# A minibinder interface on a DinB family protein

A tryptophan, set where a loop runs into a helix, is the landmark of this site on the target, a DinB family protein from the Bacteroidota/Chlorobiota group. The binder is a helical minibinder of 78 residues. All structures and binding effects here are predicted by computation, and none is an experimental result.

Target sequence: MLSTRLFRELYHHMEWADAEVWRAISQTAEAEGDQALHDKLYHTHATQRVFLQLWSGESIDRYDPSRFSSLKEIYEWVQSYHDNATQFLSSLNDADLDNPLLIPWSRMFERALGKPPEPTTLGETLFQVANHTTYHRGQINSRLRELGGEPPLVDYIAWIWGGRPEPVWKSY

Starting binder: GVEEYLDIIDEYLKAGLEGDANDAYDPIIELMNIVIKFRNHTDPVSKRVVEKALDAIEILFNKFYDEGKALMGPVFLQ

Here is the predicted structure of the unmutated complex.
């Protein structure tokens, strides 16, 4: 049921939606000084990156929201993720999606779950990243509106209706 | 070799247990990177290294659960 074609579509939309939201952020004067927006943007994109590192067998980085002093630095960081994620997805076959993926931090959740976590597959974590990003993009857009910004229309179906436009990464 | 990681895991666990949550953070990351390095290896020693690293991570997480949750954002999914 899972397919690499579906995930390439989901991730193509995710990149476009991220770029659109970042454009709206760059146009919102009060965004730069807002710690809640900064922390949520960092969290969202750090999660994207840590899973890519996990999939690729690369060392993961320390989680540190103070790592970046400006939204521009986060913006530049997020662009490299999307290029690398596209490259990773291009290397996958459908069969790879069912491969078990050991997540080294999963046992941290045992207390909250009340049981040992069940095993997960690569495909399930690919979906997790896209789904998690969508969840937090809603929160980011809500905060953006509170700051006087204009959240863009970034629904998956709107992307399809609009002809699957390519992402636009302007200078921040 | 791979067997050297059994002792390295003990050293990271000791370092993490001797300090506060902030001192444990880098040892936890290094233990996770050991898991990532060997998780697809099929030989018995590599499997033991992965199991031992996961156990060490769990010990440190349980000791510093509340502080670790705040410091380890992506791994806590919120």
């Amino acid at each position: 049921m899972l397919s690499t074609r579906l995930f390439r579509e989901l991730y193509h939309h995710m990149e476009w939606a991220d770029a659109e939201v970042w454009r709206a952020i760059s146009q919102t004067a009060e965004a730069e000084g807002d710690q809640a927006l900064h922390d949520k943007l960092y969290h969202t994109h750090a999660t994207q990156r840590v899973f890519l590192q996990l999939w690729s067998g690369e060392s993961i980085d320390r989680y540190d929201p103070s790592r970046f002093s400006s939204l521009k630095e986060i913006y530049e960081w997020v662009q490299s993720y999307h290029d690398n994620a596209t490259q990773f997805l291009s290397s996958l076959n459908d069969a790879d999606l069912d491969n078990p993926l050991l997540i080294p931090w999963s046992r941290m959740f045992e207390r909250a779950l009340g049981k040992p976590p069940e095993p997960t597959t690569l495909g399930e974590t690919l979906f997790q990243v896209a789904n998690h990003t969508t969840y937090h993009r809603g929160q980011i857009n809500s905060r953006l509106r509170e700051l006087g910004g204009e959240p863009p229309l970034v629904d998956y179906i709107a992307w399809i209706w609009g002809g699957r436009p390519e992402p636009v990464w302007k200078s921040y | 070799g791979v067997e050297e990681y059994l002792d390295i895991i003990d050293e990271y666990l000791k370092a993490g247990l001797e300090g506060d949550a902030n001192d444990a953070y880098d040892p936890i990351i290094e233990l996770m990177n050991i898991v990532i390095k060997f998780r697809n290896h099929t030989d018995p020693v590599s499997k033991r290294v992965v199991e031992k690293a996961l156990d060490a991570i769990e010990i440190l997480f349980n000791k510093f659960y509340d502080e670790g949750k705040a410091l380890m954002g992506p791994v806590f999914l919120q």

The tryptophan is target W105. With target L54, I60, L102, P104 and M108 it forms a hydrophobic patch, bordered by the arginines R62, R107 and R111. Each trial edits the template, meaning the best design so far, and is compared with it.

## The rim of the site

Trial 1 makes E58P and N62L in binder helix 3. Binder E58 forms a salt bridge with target R107 but lies near the like-charged E110, while N62 grazes target R111. The variant is predicted to bind about as well as the template, which stays. P58 packs against R107, and L62 remains marginal. Losing an attraction and a repulsion together may even out.

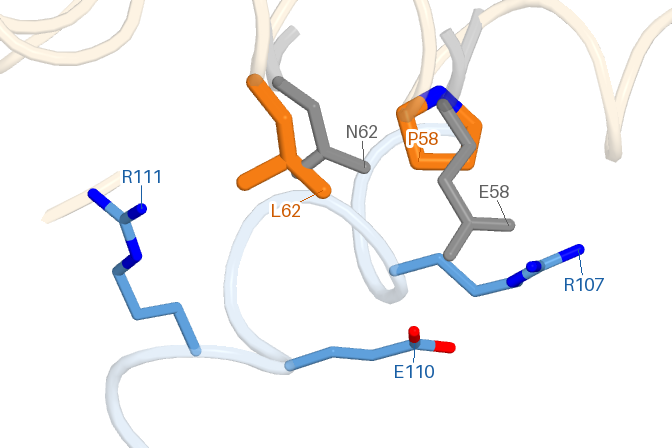
E58P and N62L near target R107, E110 and R111, with old side chains in gray, new ones in orange and target residues in blue. Each close-up shows one of several predicted models, with close polar atoms joined by dashes; the text follows the consensus of the predictions, so the two can differ.

Trial 2 pairs N22Y in helix 2 with P74A in helix 4. Binder N22 hydrogen-bonds to target R62, and P74 rests on target A46, V50 and Y63. The predicted consequence is preserved binding, and the template is unchanged. Y22 only brushes R62, while A74 makes a backbone hydrogen bond to target H43. New backbone contacts may offset what is lost.

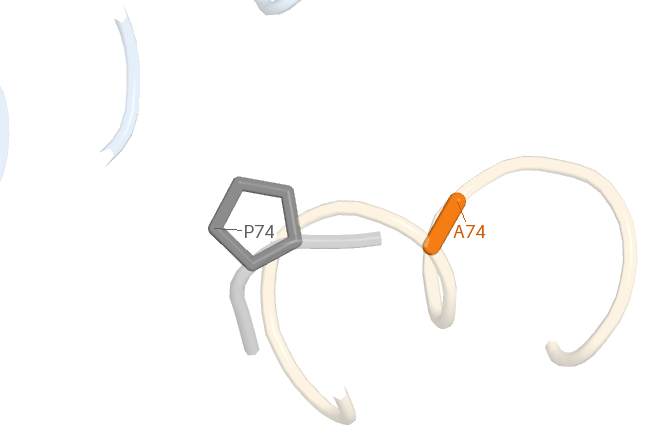
P74A, with the old binder laid onto the new pose and no target residue close enough to draw.

## The hydrophobic patch and its neighbors

Trial 3 combines M32D in helix 2 with L77Y in helix 4. Binder M32 lies against target I60, P104 and W105, whereas L77 only skims target H43, F109, Q128 and H132. Against the template, the pair loses heavily on predicted binding and is dropped. D32 still meets I60 and P104 but no longer W105, and Y77 packs on H43. A carboxylate in a nonpolar patch is the probable cause, though the edits are not separated.

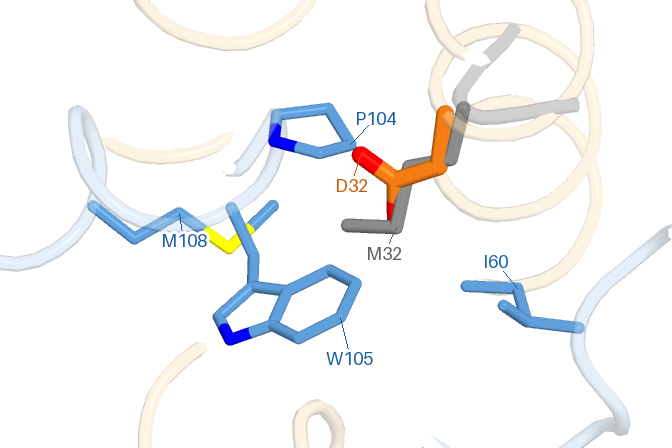
M32D beside target I60, P104, W105 and M108.

Trial 4 makes I36D alone. Binder I36, in helix 2, nestles among target L54, G57, I60 and P104. The variant is expected to bind far less avidly than the template and is discarded. D36 makes only glancing contacts, and binder M32 loses its hold on target I60. Aspartate probably fails to fill the space and pays to shed water where no positive charge receives it.

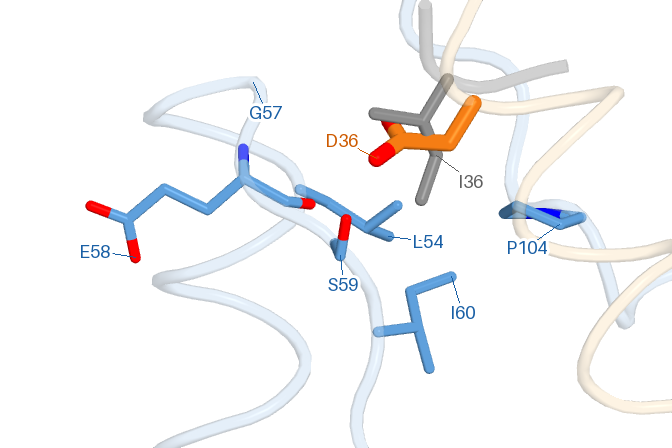
I36D among target L54, G57, E58, S59, I60 and P104.

Trial 5 introduces L54Q in helix 3 and Q78W at the C-terminus. Binder L54 packs against target L102, P104 and R107, and Q78 lightly touches target H43, Y135 and H136. The expected consequence is preserved binding, so the template stands. Q54 keeps L102 and R107 but not P104, and W78 makes a backbone hydrogen bond to H136. Binder position 54 seems close enough to the patch's edge to accept a polar group.

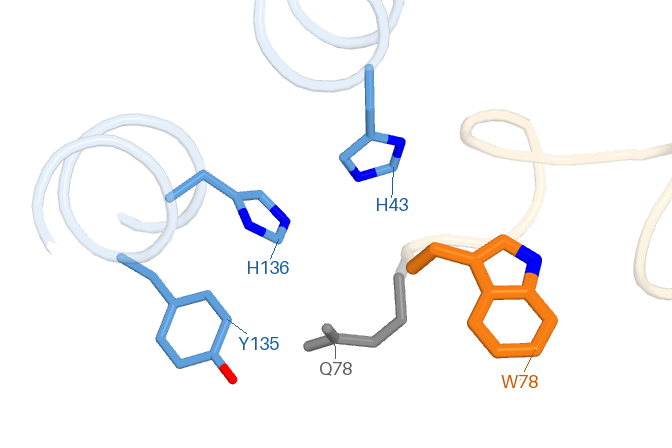
Q78W near target H43, Y135 and H136.

Trial 6 makes I29E in helix 2 and L54M. Binder I29 brushes target I60, D61 and R62, while binder L54 sits on target L102, P104 and R107. The pair loses to the template on modelled binding and is not kept. E29 gains packing and a salt bridge with R62, and M54 retains the leucine's partners. These contacts do not explain the loss, but they show that an added salt bridge need not improve a design.

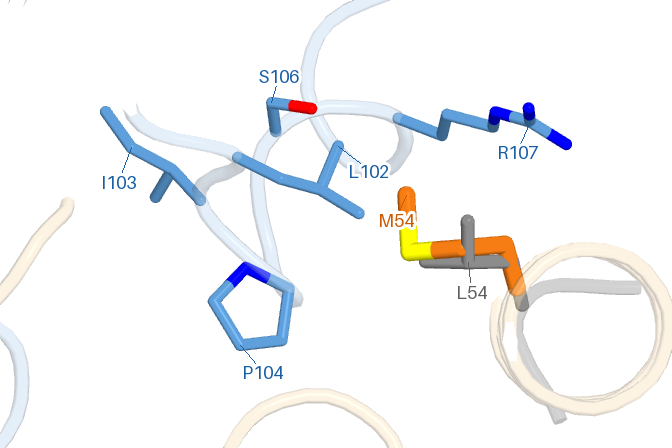
L54M beside target L102, I103, P104, S106 and R107.

Trial 7 makes M72I in helix 4, where the methionine leans on target M108. The variant is predicted to bind about as well as the template, which remains in place. I72 also packs on M108, suggesting that either nonpolar shape serves.

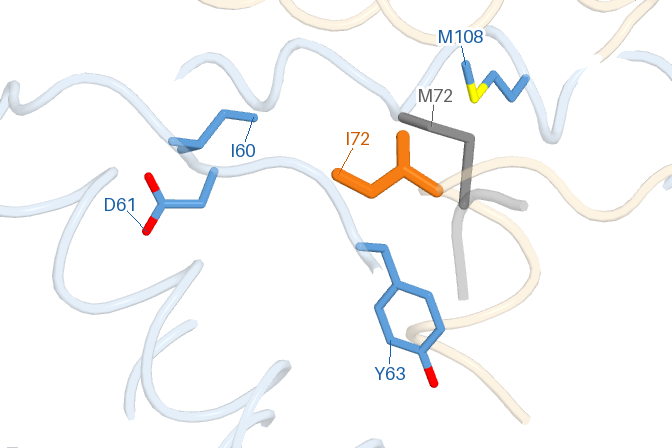
M72I with target I60, D61, Y63 and M108.

Trial 8 pairs N33R in helix 2 with Q78Y. Binder N33 packs on target S59 and hydrogen-bonds to the backbone of I60, while Q78 lies loosely by target H43, Y135 and H136. The predicted consequence is weakened binding, and neither edit is retained. R33 keeps the hydrogen bond but not the S59 packing, and binder Y25 loses its packing on target Y63. Y78 adds backbone hydrogen bonds to H43 and H136. Since tryptophan at 78 was tolerated, the long arginine is the likelier culprit.

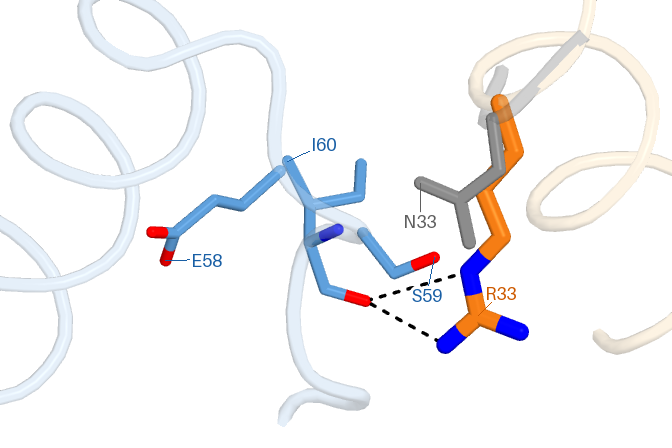
N33R beside target E58, S59 and I60.

Trial 9 makes N33E and V35F in helix 2. Binder N33 holds target S59 and the I60 backbone, and V35 rests on target L102 and P104. Against the template, this variant is expected to lose on binding and is set aside. E33 hydrogen-bonds to S59 instead of I60. F35 keeps the valine's partners, but binder I36 comes away from target L54 and P104, and M32 from I60. The larger ring may prop the helix off the patch, or the lost backbone bond may loosen it.

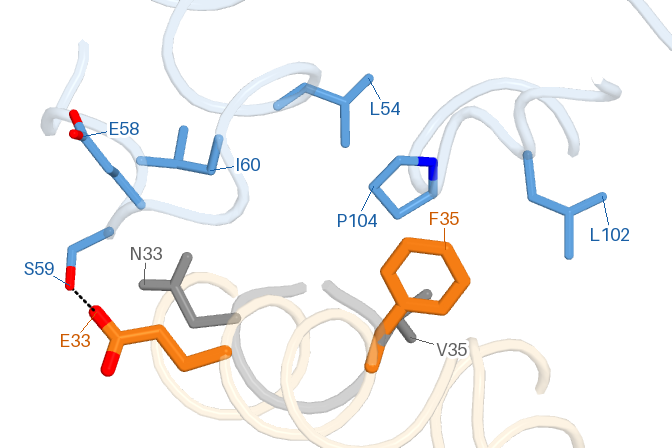
V35F and N33E with target L54, E58, S59, I60, L102 and P104.

## The R107 edge and binder helix 4

Trial 10 makes E58F, replacing the binder glutamate that pairs with target R107 and sits near E110. The variant is expected to bind about as well as the template, so it is not adopted. F58 packs against both residues. As with proline here, packing and relief from repulsion plausibly make up for the salt bridge.

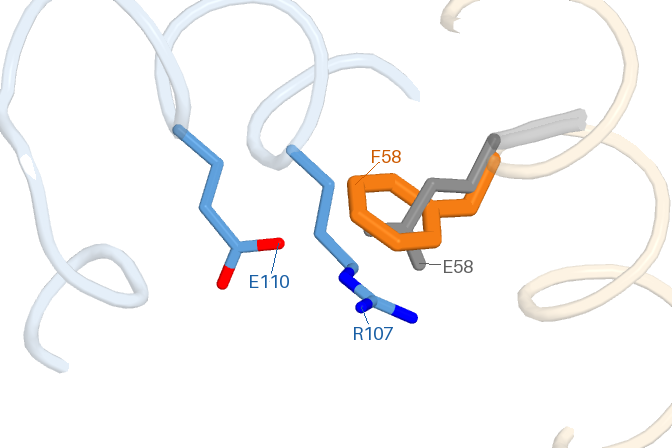
E58F against target R107 and E110.

Trial 11 combines P74D and Q78F. Binder P74 packs on target A46, V50 and Y63, and Q78 grazes target H43, Y135 and H136. Binding is predicted to be preserved, and the template stays. D74 and F78 make backbone hydrogen bonds to target H43 and H132, respectively. Such bonds need no particular side chain, which may explain this end's tolerance.

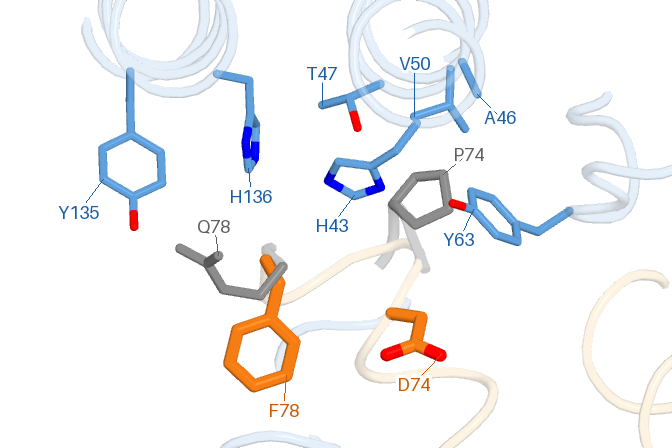
Q78F and P74D with target H43, A46, T47, V50, Y63, Y135 and H136.

Trial 12 makes N62T in helix 3 and G73A in helix 4. Binder N62 has slight contact with target R111, and G73 with target H43 and Y63. The pair ties with the template on computed binding and is not carried forward. T62 has no stable partner, and A73 just reaches target M108. Neither position appears to contribute much.

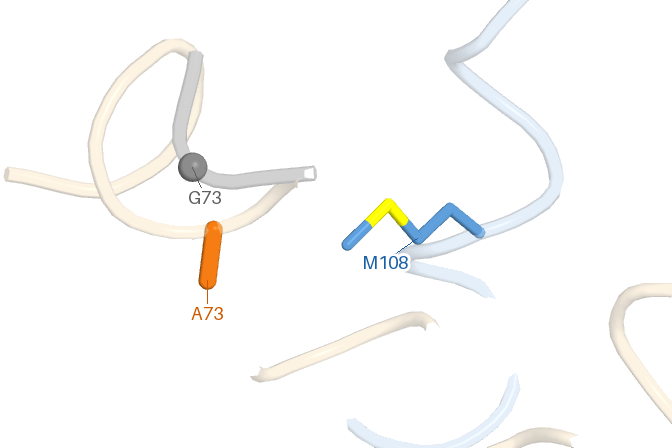
G73A near target M108, with the old binder laid onto the new pose.

Trial 13 makes L71A and V75E in helix 4. Binder L71 skims target Y63, and V75 packs against target W105 and M108. The variant is predicted to bind about as well as the template, which is retained. A71 loses contact, while E75 packs on Y63 and makes a backbone hydrogen bond to target H43. This segment seems able to shift, sparing the charge from burial in the patch.

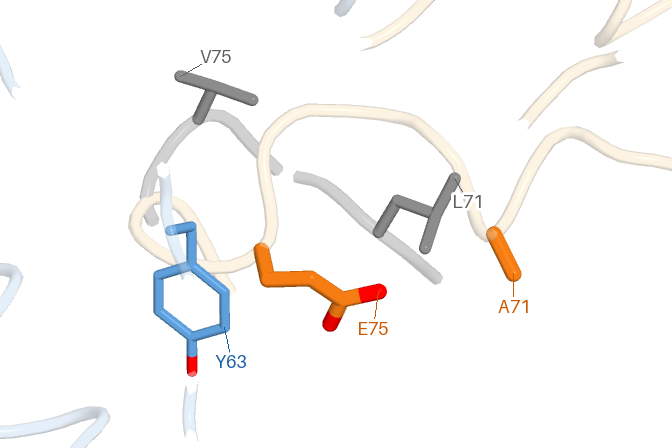
V75E and L71A with target Y63, the old binder laid onto the new pose.

## Along binder helix 2

Trial 14 pairs N22D with K63H in helix 3. Binder N22 hydrogen-bonds to target R62, and K63 has no lasting target contact. The predicted consequence is strengthened binding, and this variant becomes the template. D22 forms a salt bridge with R62, alongside the one from binder D26, while H63 stays off the interface. Binder E51 also pairs with target R107, though it does so in several tying and losing variants too. The better charge match at R62 is a plausible reason, but K63H may contribute.

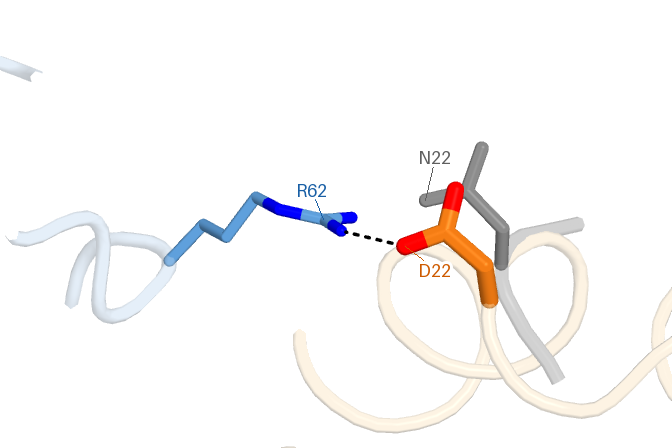
N22D beside target R62.

Trial 15 makes M32R and P74A. In the current template, binder M32 packs on target I60, P104, W105 and M108, and P74 touches target Y63 and makes a backbone hydrogen bond to H43. The pair is expected to lose by a wide margin on binding and is dropped. The prediction gives no reliable binding pose, so new contacts cannot be read. P74A was tolerated in trial 2, which points toward M32R: like aspartate, arginine would bring a charge into the patch.

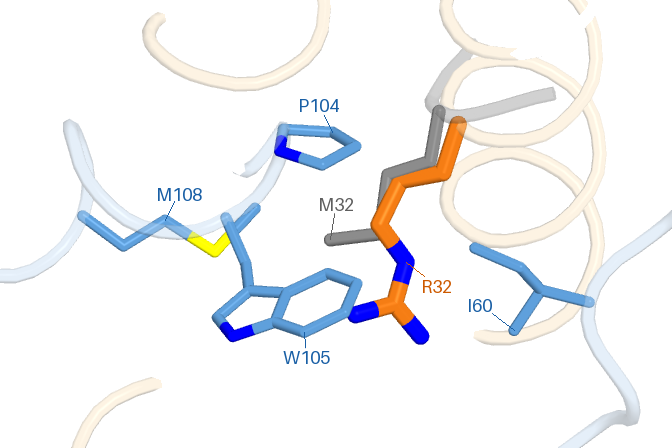
M32R with target I60, P104, W105 and M108.

Trial 16 makes P27A, at a helix 2 position with no regular target contact. The variant is predicted to bind more avidly than the template and replaces it. A27 does not engage the target either, but binder D22 adds a backbone hydrogen bond to target R62, while M32 loses its packing on target M108. The benefit is presumably indirect: proline interrupts helical hydrogen bonding, and alanine may steady the helix that presents D22, D26 and M32.

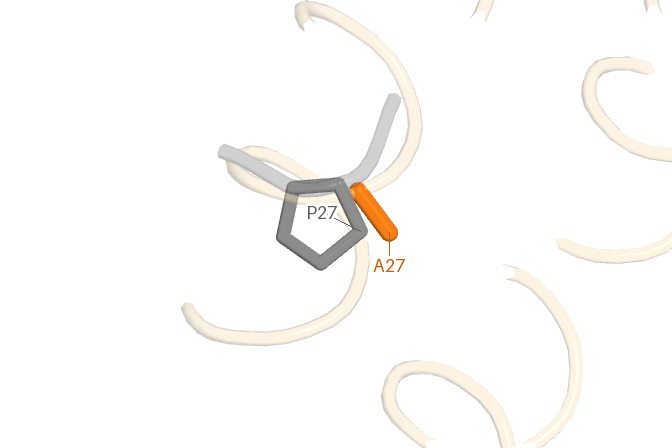
P27A, with no target residue close enough to draw.

## The target helix beyond W105

Trial 17 makes G68L and K69Y in helix 4, where neither original residue keeps contact with the target. The expected consequence is strengthened binding, and both edits enter the template. Y69 packs on target F109 and A112, while L68 finds no partner. Binder M32 regains target M108 and F76 regains F109, although Y25 and P74 give up some contacts. The ring probably covers more nonpolar surface, and leucine may stiffen the helix, but their shares are unresolved.

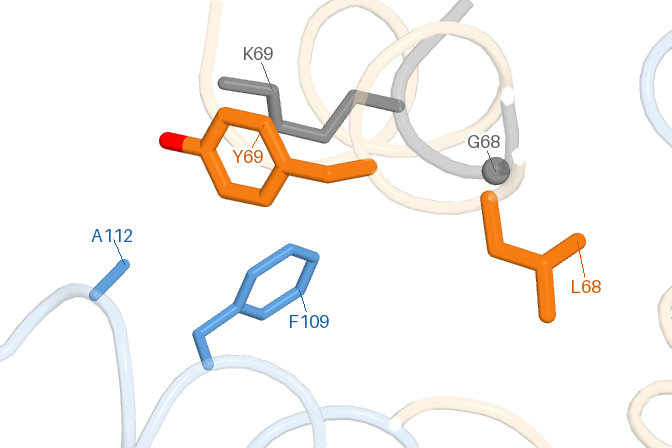
K69Y and G68L near target F109 and A112.

Trial 18 makes L54R and E58Q in helix 3. Binder L54 packs on target L102, P104 and R107, and binder E58 now packs on R107, still near target E110. The pair ties with the template on predicted binding and is not kept. R54 loses P104 and brings a positive charge close to R107. Q58 keeps its packing and hydrogen-bonds to the backbone of R107 and target M108. One repulsion may simply replace another.

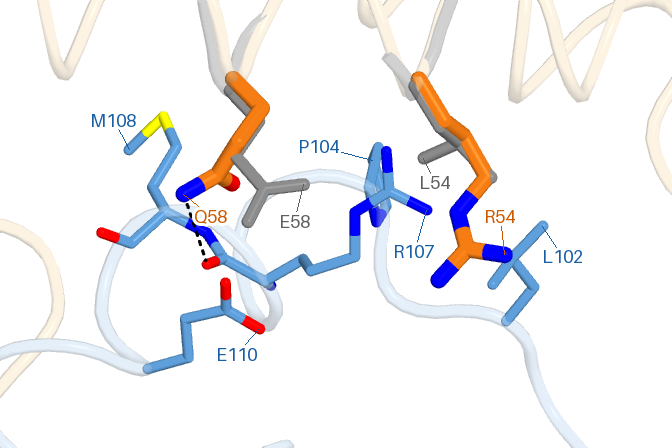
L54R and E58Q with target L102, P104, R107, M108 and E110.

## The whole interface

The best design is the trial 17 variant, carrying N22D, P27A, K63H, G68L and K69Y. It is predicted to bind far better than the starting binder, with a confidently modelled interface.

Final binder: GVEEYLDIIDEYLKAGLEGDADDAYDAIIELMNIVIKFRNHTDPVSKRVVEKALDAIEILFNHFYDELYALMGPVFLQ

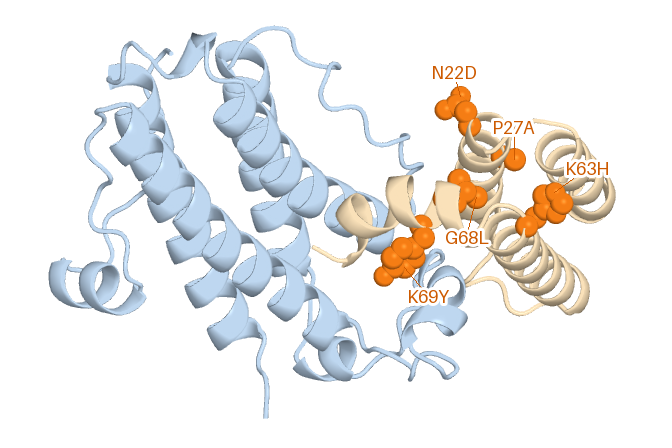
The final complex, with the target in pale blue, the binder in pale orange and side chains that differ from the start as orange spheres.

The predictions favor nonpolar side chains at binder 32 and 36, against the patch around target I60, P104 and W105. Beside them, they favor keeping the compact V35 and the N33 that bonds to the target backbone. Acidic residues at binder 22 and 26 suit target R62, although the variant with another at 29 fares worse. Aromatic residues at binder 61, 69 and 76 cover target M108, F109 and A112, and helix-friendly residues appear useful at 27 and possibly 68. Binder 54, 58 and much of the C-terminal end accept varied chemistry. The main thing to avoid is charge in the hydrophobic patch, shown most directly at binder 36 and suggested by both variants at 32.